# Nanobody mutations against holo-[acyl-carrier-protein] synthase

The target is holo-[acyl-carrier-protein] synthase from Thermus thermophilus.

Target sequence: MIVALGADLVEIARVERLLSRHGERALRRLFHEEEVAYALARQNPFPSLAARLAAKEAFQKCWPESLSWKEVWVGMEGKRPALRFAPRIEARMAEEGLFAHLSLSHERSHALAVVVLEARARGGG

Starting nanobody, numbered sequentially along the chain: QLQLVESGGGLVQAGGSMRLSCAASRNVKIPIWGWHRQAPGKQRELVAKILFSATLYADSVKGRFTISRDNTKNTVYLQMNSLKVEDTAVYYCAALAPGVTPDYWGQGTQVTVSS

Backbone model:
Amino acid sequence: MIVALGADLVEIARVERLLSRHGERALRRLFHEEEVAYALARQNPFPSLAARLAAKEAFQKCWPESLSWKEVWVGMEGKRPALRFAPRIEARMAEEGLFAHLSLSHERSHALAVVVLEARARGGG
Amino acid sequence: QLQLVESGGGLVQAGGSMRLSCAASRNVKIPIWGWHRQAPGKQRELVAKILFSATLYADSVKGRFTISRDNTKNTVYLQMNSLKVEDTAVYYCAALAPGVTPDYWGQGTQVTVSS
């Protein structure tokens, strides 16, 4: 059963300006090292970084508590992006039978993330 | 206009070391630097890339080459150790500034590794 939906749109140029102005400190504050490694492997890392920022915002719209930037991040399951969580969030999701689904897209100027939060009944048929 | 100037290339024996440097002509905040190379008859390939302190290396140079940067000098470096004959190429410095579609490129510096 779908229990929440979140979407967020991020201007790529805004991420470029923020990182150019504030440098390493902003990069490390906003992004998990997995996200930085993935983005650096792209020819242009900024669309990927913008999409990851959008993913964090989209998940926050599905979640009742405030989250810090590194408590939710995008990892890869094969070629597919997937949300990763700090242990406290992961434990809460497991306790409540919650699963997050992520889709990312970008074009020249903006990145989009969509998150669907699903509750699954265990064993109840 | 931004110009990138490489230095440090030349002739070196296999197993030796060499350090390349690339300086930007203006004091601008460049978030991303890269080193590429092109051997005769081959396509230009990525060697190393740096985003602030985060680094990426081609598999063929991991453990032998190190990219680093000095922001106070607007300079990026490539330390090349344990050089092999197959490292012979023209090495190009590249920079990606925000909002710029084509990268800025240096003129290239020849590295020749003799056996």

All structures here are computed, and every outcome reflects how a structure prediction model rates a variant's interface, with nothing measured.

## Candidate 1: Pro31→Trp and Lys49→Leu

In the nanobody's CDR1, Pro31 rests on target Phe46. Lys49, in CDR2, lies against target Leu40 and hydrogen-bonds to the backbone of Leu40, Arg42 and Gln43.

Replacing them with tryptophan and leucine brings a large predicted loss, and the starting sequence remains the working design. The model cannot place this variant reliably. Leucine cannot make lysine's side-chain hydrogen bonds and tryptophan may be too bulky, so either mutation could be responsible.

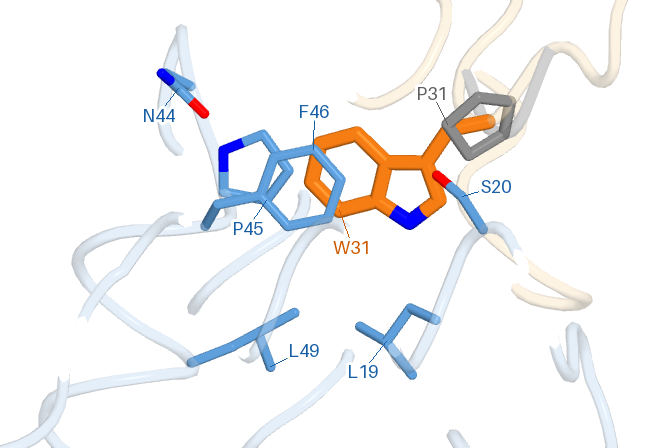
Pro31→Trp laid onto the starting pose, with the old side chain gray, the new one orange and target residues, including Ser20, Pro45 and Phe46, blue. The close-ups each come from a single predicted structure, whose polar contacts are dashed; the text follows the consensus of the predictions, so the two can differ.

## Candidate 2: Ile32→Val and Val100→Arg

CDR1's Ile32, which sits against target Pro45 and Phe46, shortens to valine. CDR3's Val100, which has no stable partner, becomes arginine.

The modelled interface improves, and both mutations enter the working design. Val32 keeps the same contacts, while Arg100 grazes target Glu16. An easier fit for valine or a loose charge attraction could explain the gain, but the two are not tested separately.

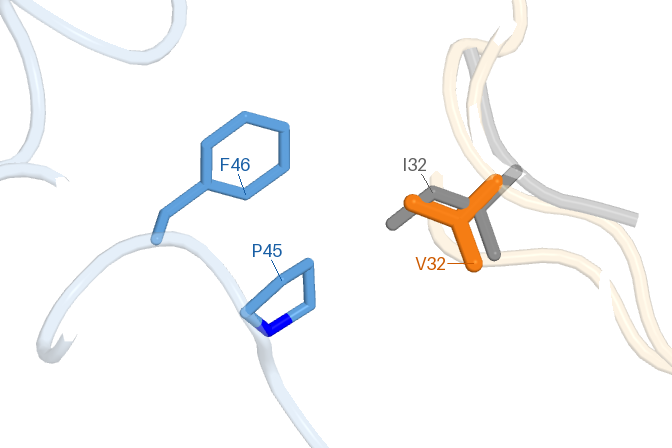
Ile32→Val beside target Pro45 and Phe46.

## Candidate 3: Ser53→His and Leu56→Asn

Both mutations fall in CDR2. Ser53 hydrogen-bonds to target Glu24 and Arg28, with its backbone also bonding to Glu24, and Leu56 covers target Leu40 and Ala41.

The calculation disfavors the pair. His53 still bonds to Glu24 but loses the backbone bond and the link to Arg28. Asn56 reaches only Leu40, and binder Lys49 loses its bond to that residue's backbone. Lost hydrogen bonds and reduced nonpolar cover are both plausible causes.

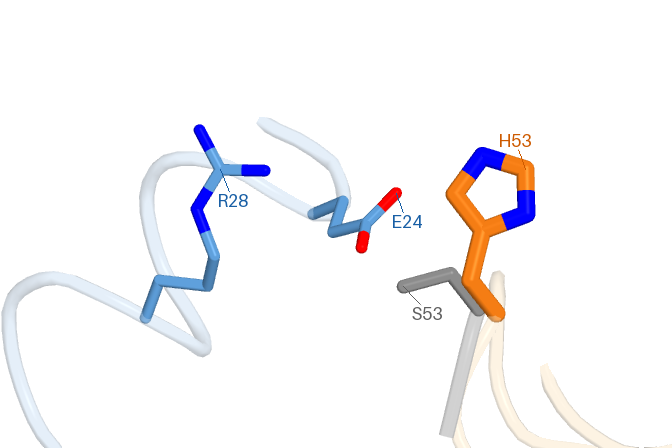
Ser53→His with target Glu24 and Arg28.

## Candidate 4: Ser53→Asn

Binder Ser53, the partner of target Glu24 and Arg28, now changes alone to a somewhat larger polar residue.

The score is essentially unchanged, so serine stays. Asn53 lies against Glu24 and keeps the backbone hydrogen bond, though serine's side-chain bonds disappear. Those bonds therefore seem replaceable in this setting.

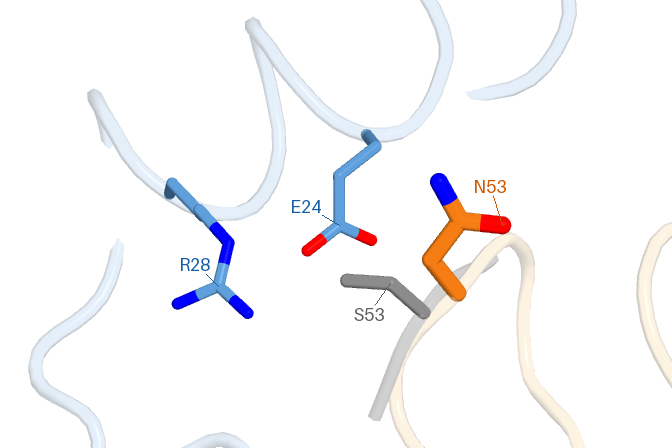
Ser53→Asn near target Glu24 and Arg28.

## Candidate 5: Ala54→Ser, Leu56→Glu and Asp103→Asn

In CDR2, Ala54 lightly contacts target Arg28, Val36 and Leu40, while Leu56 rests on target Leu40 and Ala41. In CDR3, Asp103 just reaches target Gln43.

This combination is inferior by the score and is dropped. Ser54 keeps alanine's light contacts, and Asn103 has no lasting partner. Glu56 retains leucine's contacts and adds a hydrogen bond to the Ala41 backbone. Placing a charge against nonpolar residues may cost more than that bond returns, although this mutation is not isolated.

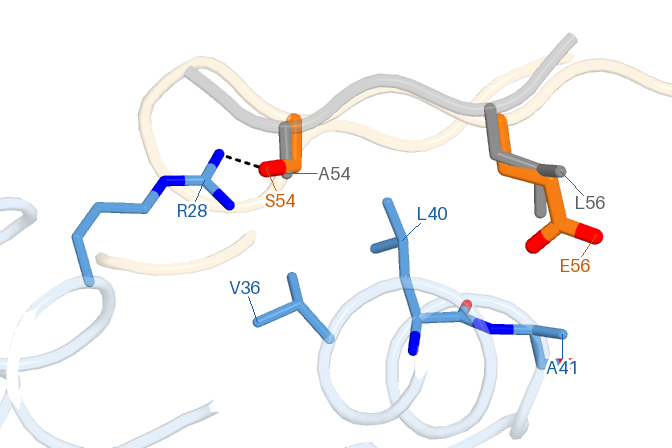
Leu56→Glu and Ala54→Ser among target Arg28, Val36, Leu40 and Ala41.

## Candidate 6: Pro31→Glu and Leu51→Val

Binder Pro31, next to target Phe46, becomes acidic. CDR2's Leu51, which meets target Leu27, is shortened.

The modelled interface deteriorates sharply, and neither mutation is kept. No dependable pose emerges, so there are no new contacts to read. A carboxylate may suit the aromatic surface poorly, or valine may leave a hydrophobic gap.

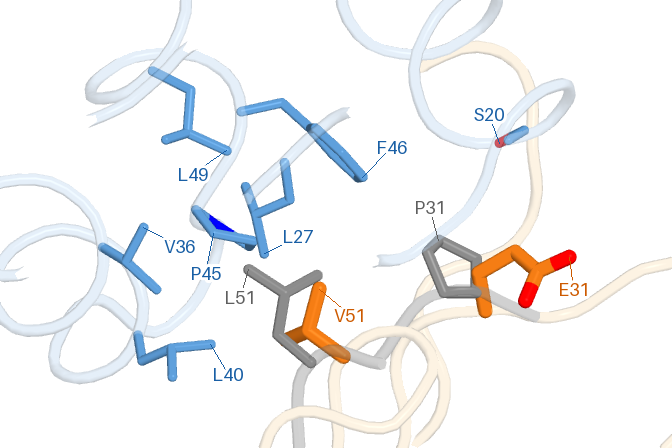
Leu51→Val and Pro31→Glu with target residues including Leu27, Pro45 and Phe46.

## Candidate 7: Pro31→Leu

Binder Pro31, whose contact is target Phe46, changes on its own to leucine.

The result is a large predicted gain, and Leu31 joins the working design. It keeps Phe46 and extends to target Glu16 and Ser20, while binder Lys29 gains a hydrogen bond to the Ser20 backbone. The longer nonpolar side chain probably bridges these helical parts of the target, and removing proline may also let CDR1 settle closer.

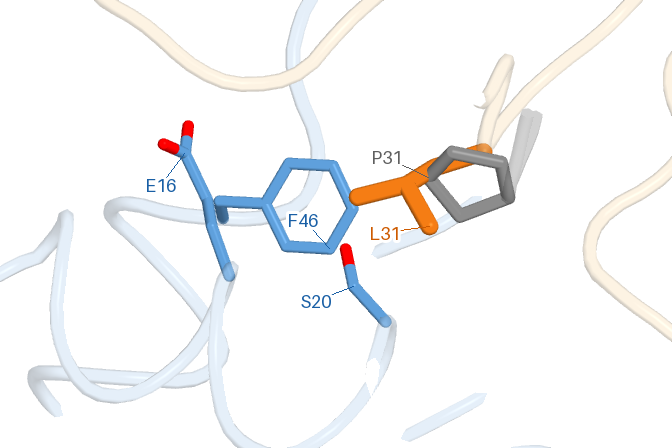
Pro31→Leu with target Glu16, Ser20 and Phe46.

## Candidate 8: Phe52→Val

CDR2's Phe52 spreads across target Leu19, Gly23, Glu24 and Leu27. Valine is a much smaller nonpolar replacement.

The calculation has no clear preference, and phenylalanine stays. Val52 touches only Gly23 and Glu24. Binder Leu31 picks up Leu19, binder Leu51 trades Leu27 for target Pro45 and Phe46, and binder Ser53 loses its backbone bond to Glu24 and its bond to target Arg28. Repacking by neighbors may offset what is lost.

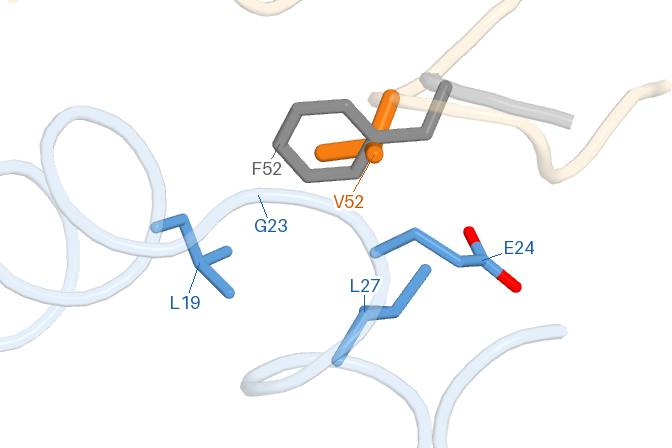
Phe52→Val facing target Leu19, Gly23, Glu24 and Leu27.

## Candidate 9: Pro98→Glu

Pro98, in CDR3, only skims target Glu16 and Ser20 before its change to glutamate.

The modelled interface holds level, and the mutation is not adopted. Glu98 lies against Ser20 and hydrogen-bonds to it. The benefit may be cancelled by the cost of drawing a charged group away from water.

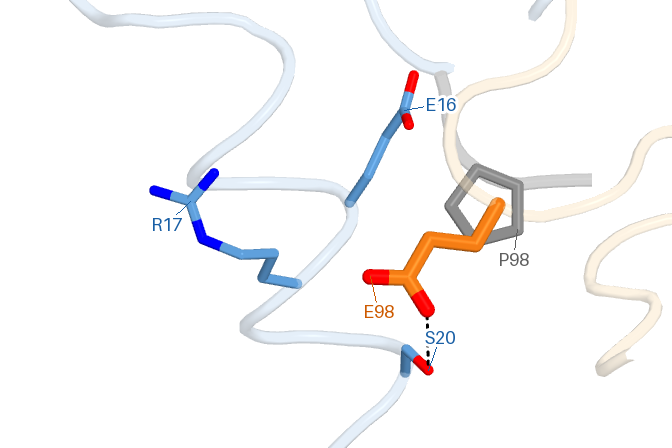
Pro98→Glu beside target Glu16, Arg17 and Ser20.

## Candidate 10: Asp103→Asn

This mutation removes the charge from binder Asp103, which has a marginal contact with target Gln43.

There is neither a predicted gain nor a loss, so aspartate remains. Asn103 makes no persistent contact. This suggests that the loss in candidate 5 stems from its CDR2 mutations.

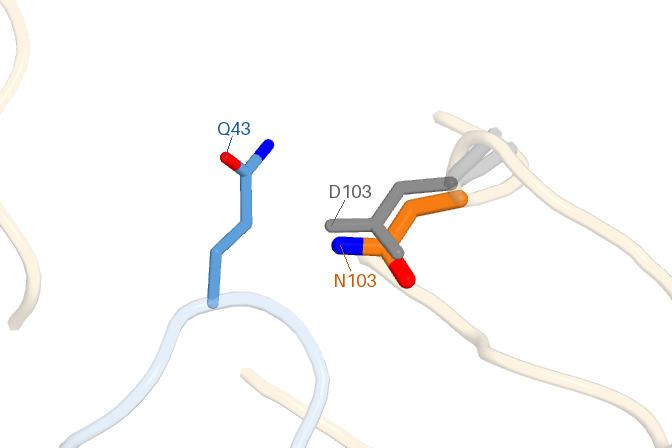
Asp103→Asn with target Gln43.

## Candidate 11: Ala54→Gln, Arg100→Tyr and Asp103→Asn

Binder Ala54 brushes target Arg28, Val36 and Leu40. In the working design, Arg100 now lies against target Arg108, and Asp103 is at the edge of target Gln43.

The candidate ties with the working design and is set aside. Gln54 hydrogen-bonds to target Glu24 and rests on Val36, while Tyr100 and Asn103 have no stable partners. The added and lost contacts may balance, or may all matter little.

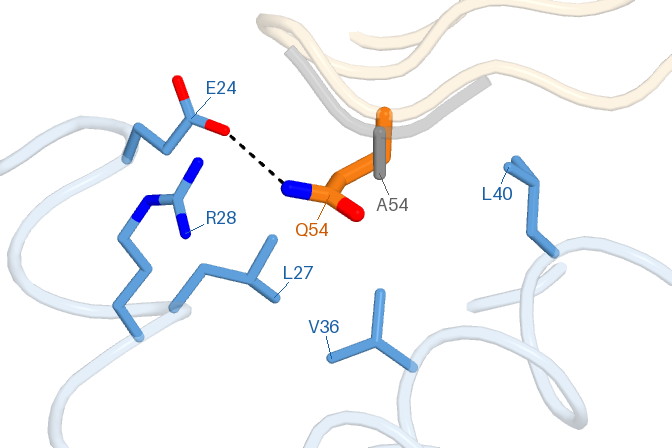
Ala54→Gln among target Glu24, Leu27, Arg28, Val36 and Leu40.

## Candidate 12: Phe52→Leu, Gly99→Asn and Arg100→Ser

Binder Phe52 covers target Leu19, Gly23, Glu24 and Leu27. In CDR3, the Gly99 backbone hydrogen-bonds to target Glu16, and Arg100 meets target Arg108.

The score hardly moves, leaving the working design as it is. Leu52 keeps the ring's partners except Glu24, Asn99 only grazes Glu16, and Ser100 has no lasting contact. Binder Leu31 gains target Leu19 and binder Leu51 gains target Phe46, so nonpolar repacking may again compensate.

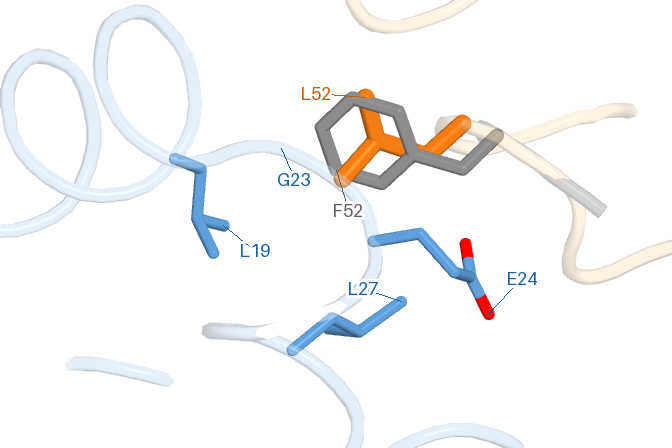
Phe52→Leu facing target Leu19, Gly23, Glu24 and Leu27.

## Candidate 13: Leu31→Met and Arg100→Ser

Binder Leu31, spanning target Glu16, Ser20 and Phe46, becomes methionine. Binder Arg100, beside target Arg108, becomes serine.

The pair is neutral by the calculation and is not carried forward. Met31 contacts target Leu19, Ser20 and Phe46, while binder Val32 loses Phe46 and Ser100 finds no steady partner. Another flexible, medium-sized hydrophobic residue appears to serve about as well as leucine.

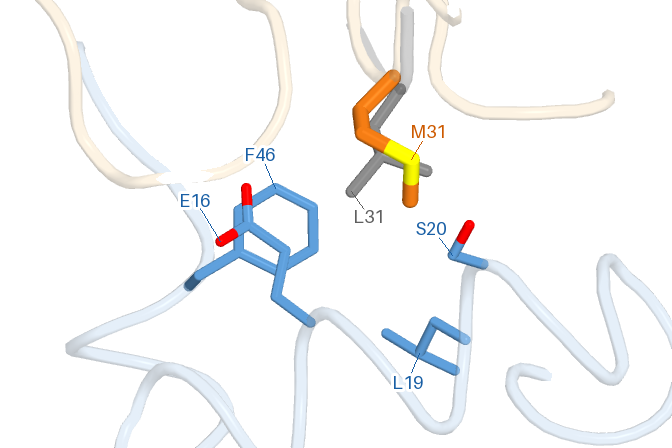
Leu31→Met with target Glu16, Leu19, Ser20 and Phe46.

## Candidate 14: Val32→Tyr, Leu56→Ile and Pro98→Ala

Binder Val32 sits on target Pro45 and Phe46, and binder Leu56 on target Leu40 and Ala41. CDR3's Pro98 lightly touches target Glu16 and Ser20.

The calculation strongly disfavors this set, and it is dropped. Each new residue keeps its predecessor's partners, and binder Leu51 even gains Leu40, so the contacts do not explain the loss. Tyrosine may crowd a site suited to smaller residues, but the other mutations could also contribute.

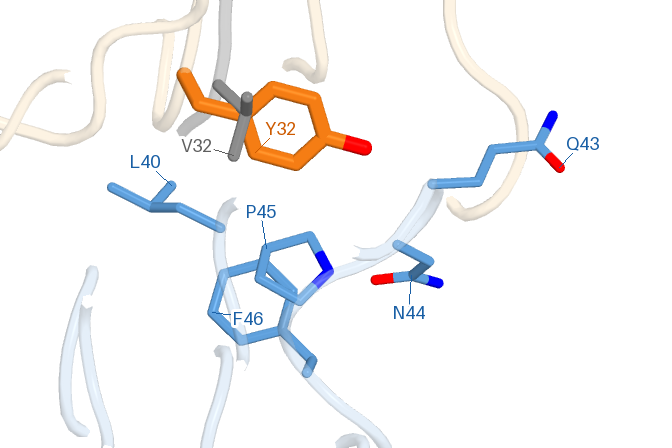
Val32→Tyr near target Leu40, Gln43, Asn44, Pro45 and Phe46.

## Candidate 15: Phe52→Val, Pro98→Glu and Pro102→Glu

Binder Phe52 lies over target Leu19, Gly23, Glu24 and Leu27. In CDR3, Pro98 skims target Glu16 and Ser20, and Pro102 has no stable contact.

This candidate is superior by the score and becomes the working design. Val52 meets Gly23, Glu24 and Leu27, Glu98 hydrogen-bonds to Ser20, and Glu102 brushes target Gln43. Binder Leu51 shifts from Leu27 to target Leu19 and Phe46, binder Val32 loses Phe46, and binder Lys29 loses its bond to the Ser20 backbone.

Phe52→Val and Pro98→Glu are each neutral alone, so the gain probably comes from Pro102→Glu or from the combination. Removing both prolines might let CDR3 fit better.

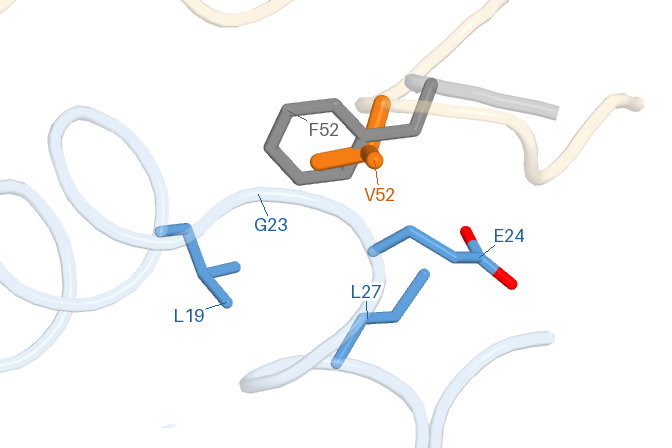
Phe52→Val with target Leu19, Gly23, Glu24 and Leu27.

## Candidate 16: Lys29→Asn

CDR1's Lys29, now hydrogen-bonded to the side chain of target Ser20, becomes shorter and uncharged.

The modelled interface rates about the same, and lysine is retained. Asn29 makes only glancing contact with target Ser20 and Arg21, suggesting that lysine's bond contributes little.

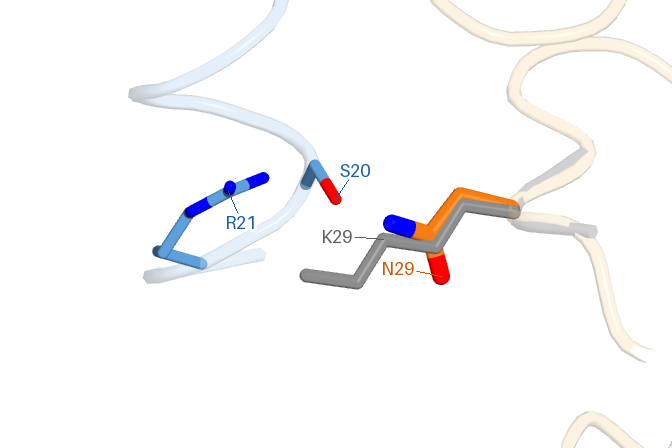
Lys29→Asn beside target Ser20 and Arg21.

## Candidate 17: Lys29→Thr, Leu56→Phe and Asp103→Arg

Binder Lys29 bonds to target Ser20, and binder Leu56 covers target Leu40 and Ala41. CDR3's Asp103 now hydrogen-bonds to target Gln43.

A predicted loss follows, and the working design stands. Thr29 just reaches Ser20, Phe56 contacts Leu40 alone, and Arg103 lies against Gln43 without a hydrogen bond. Binder Lys49 also loses its bond to the Gln43 backbone. The bulkier residues may disturb the fit along this target loop, though no single mutation can be blamed.

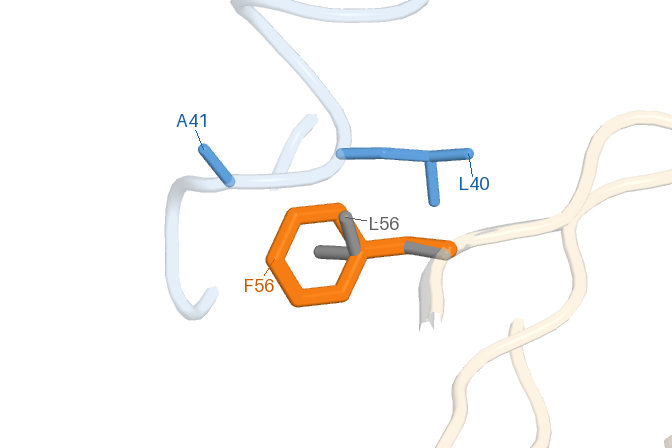
Leu56→Phe with target Leu40 and Ala41.

## The final design and what the predictions favor

Candidate 15 is the best overall, with a large predicted gain over the start. It carries Pro31→Leu, Ile32→Val, Phe52→Val, Pro98→Glu, Val100→Arg and Pro102→Glu, and its interface is modelled with confidence.

Final sequence: QLQLVESGGGLVQAGGSMRLSCAASRNVKILVWGWHRQAPGKQRELVAKILVSATLYADSVKGRFTISRDNTKNTVYLQMNSLKVEDTAVYYCAALAEGRTEDYWGQGTQVTVSS

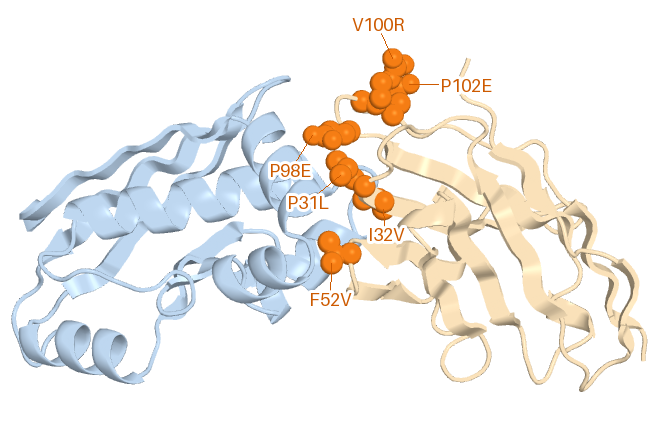
The final complex, with the target pale blue, the binder pale orange and side chains that differ from the start as orange spheres.

The predictions favor moderately sized hydrophobic side chains over target Leu19, Leu27, Pro45 and Phe46. The clearest case is binder position 31, where leucine gives a large predicted gain and methionine appears comparable. Binder Val32, Leu51 and Leu96 add to this cover, and position 52 accepts valine, leucine or phenylalanine.

Around that patch, the favored design keeps Lys49 bonded to the backbone of target Leu40, Arg42 and Gln43, with its own Leu56 over target Leu40 and Ala41. Further hydrogen bonds join binder Ser53 to target Glu24, Gly99 to target Glu16, Lys29 and Glu98 to target Ser20, and Asp103 to target Gln43. Several of these can change with little predicted effect, and the glutamates at binder positions 98 and 102 show a gain only in combination with Val52.

The predictions argue against tryptophan or glutamate at binder position 31, tyrosine at 32, histidine at 53, shortening Leu51, and replacing Lys49 or Leu56. Each of these cautions rests on candidates with several mutations, and the most consistent concerns Leu56, since every candidate that replaces it is disfavored.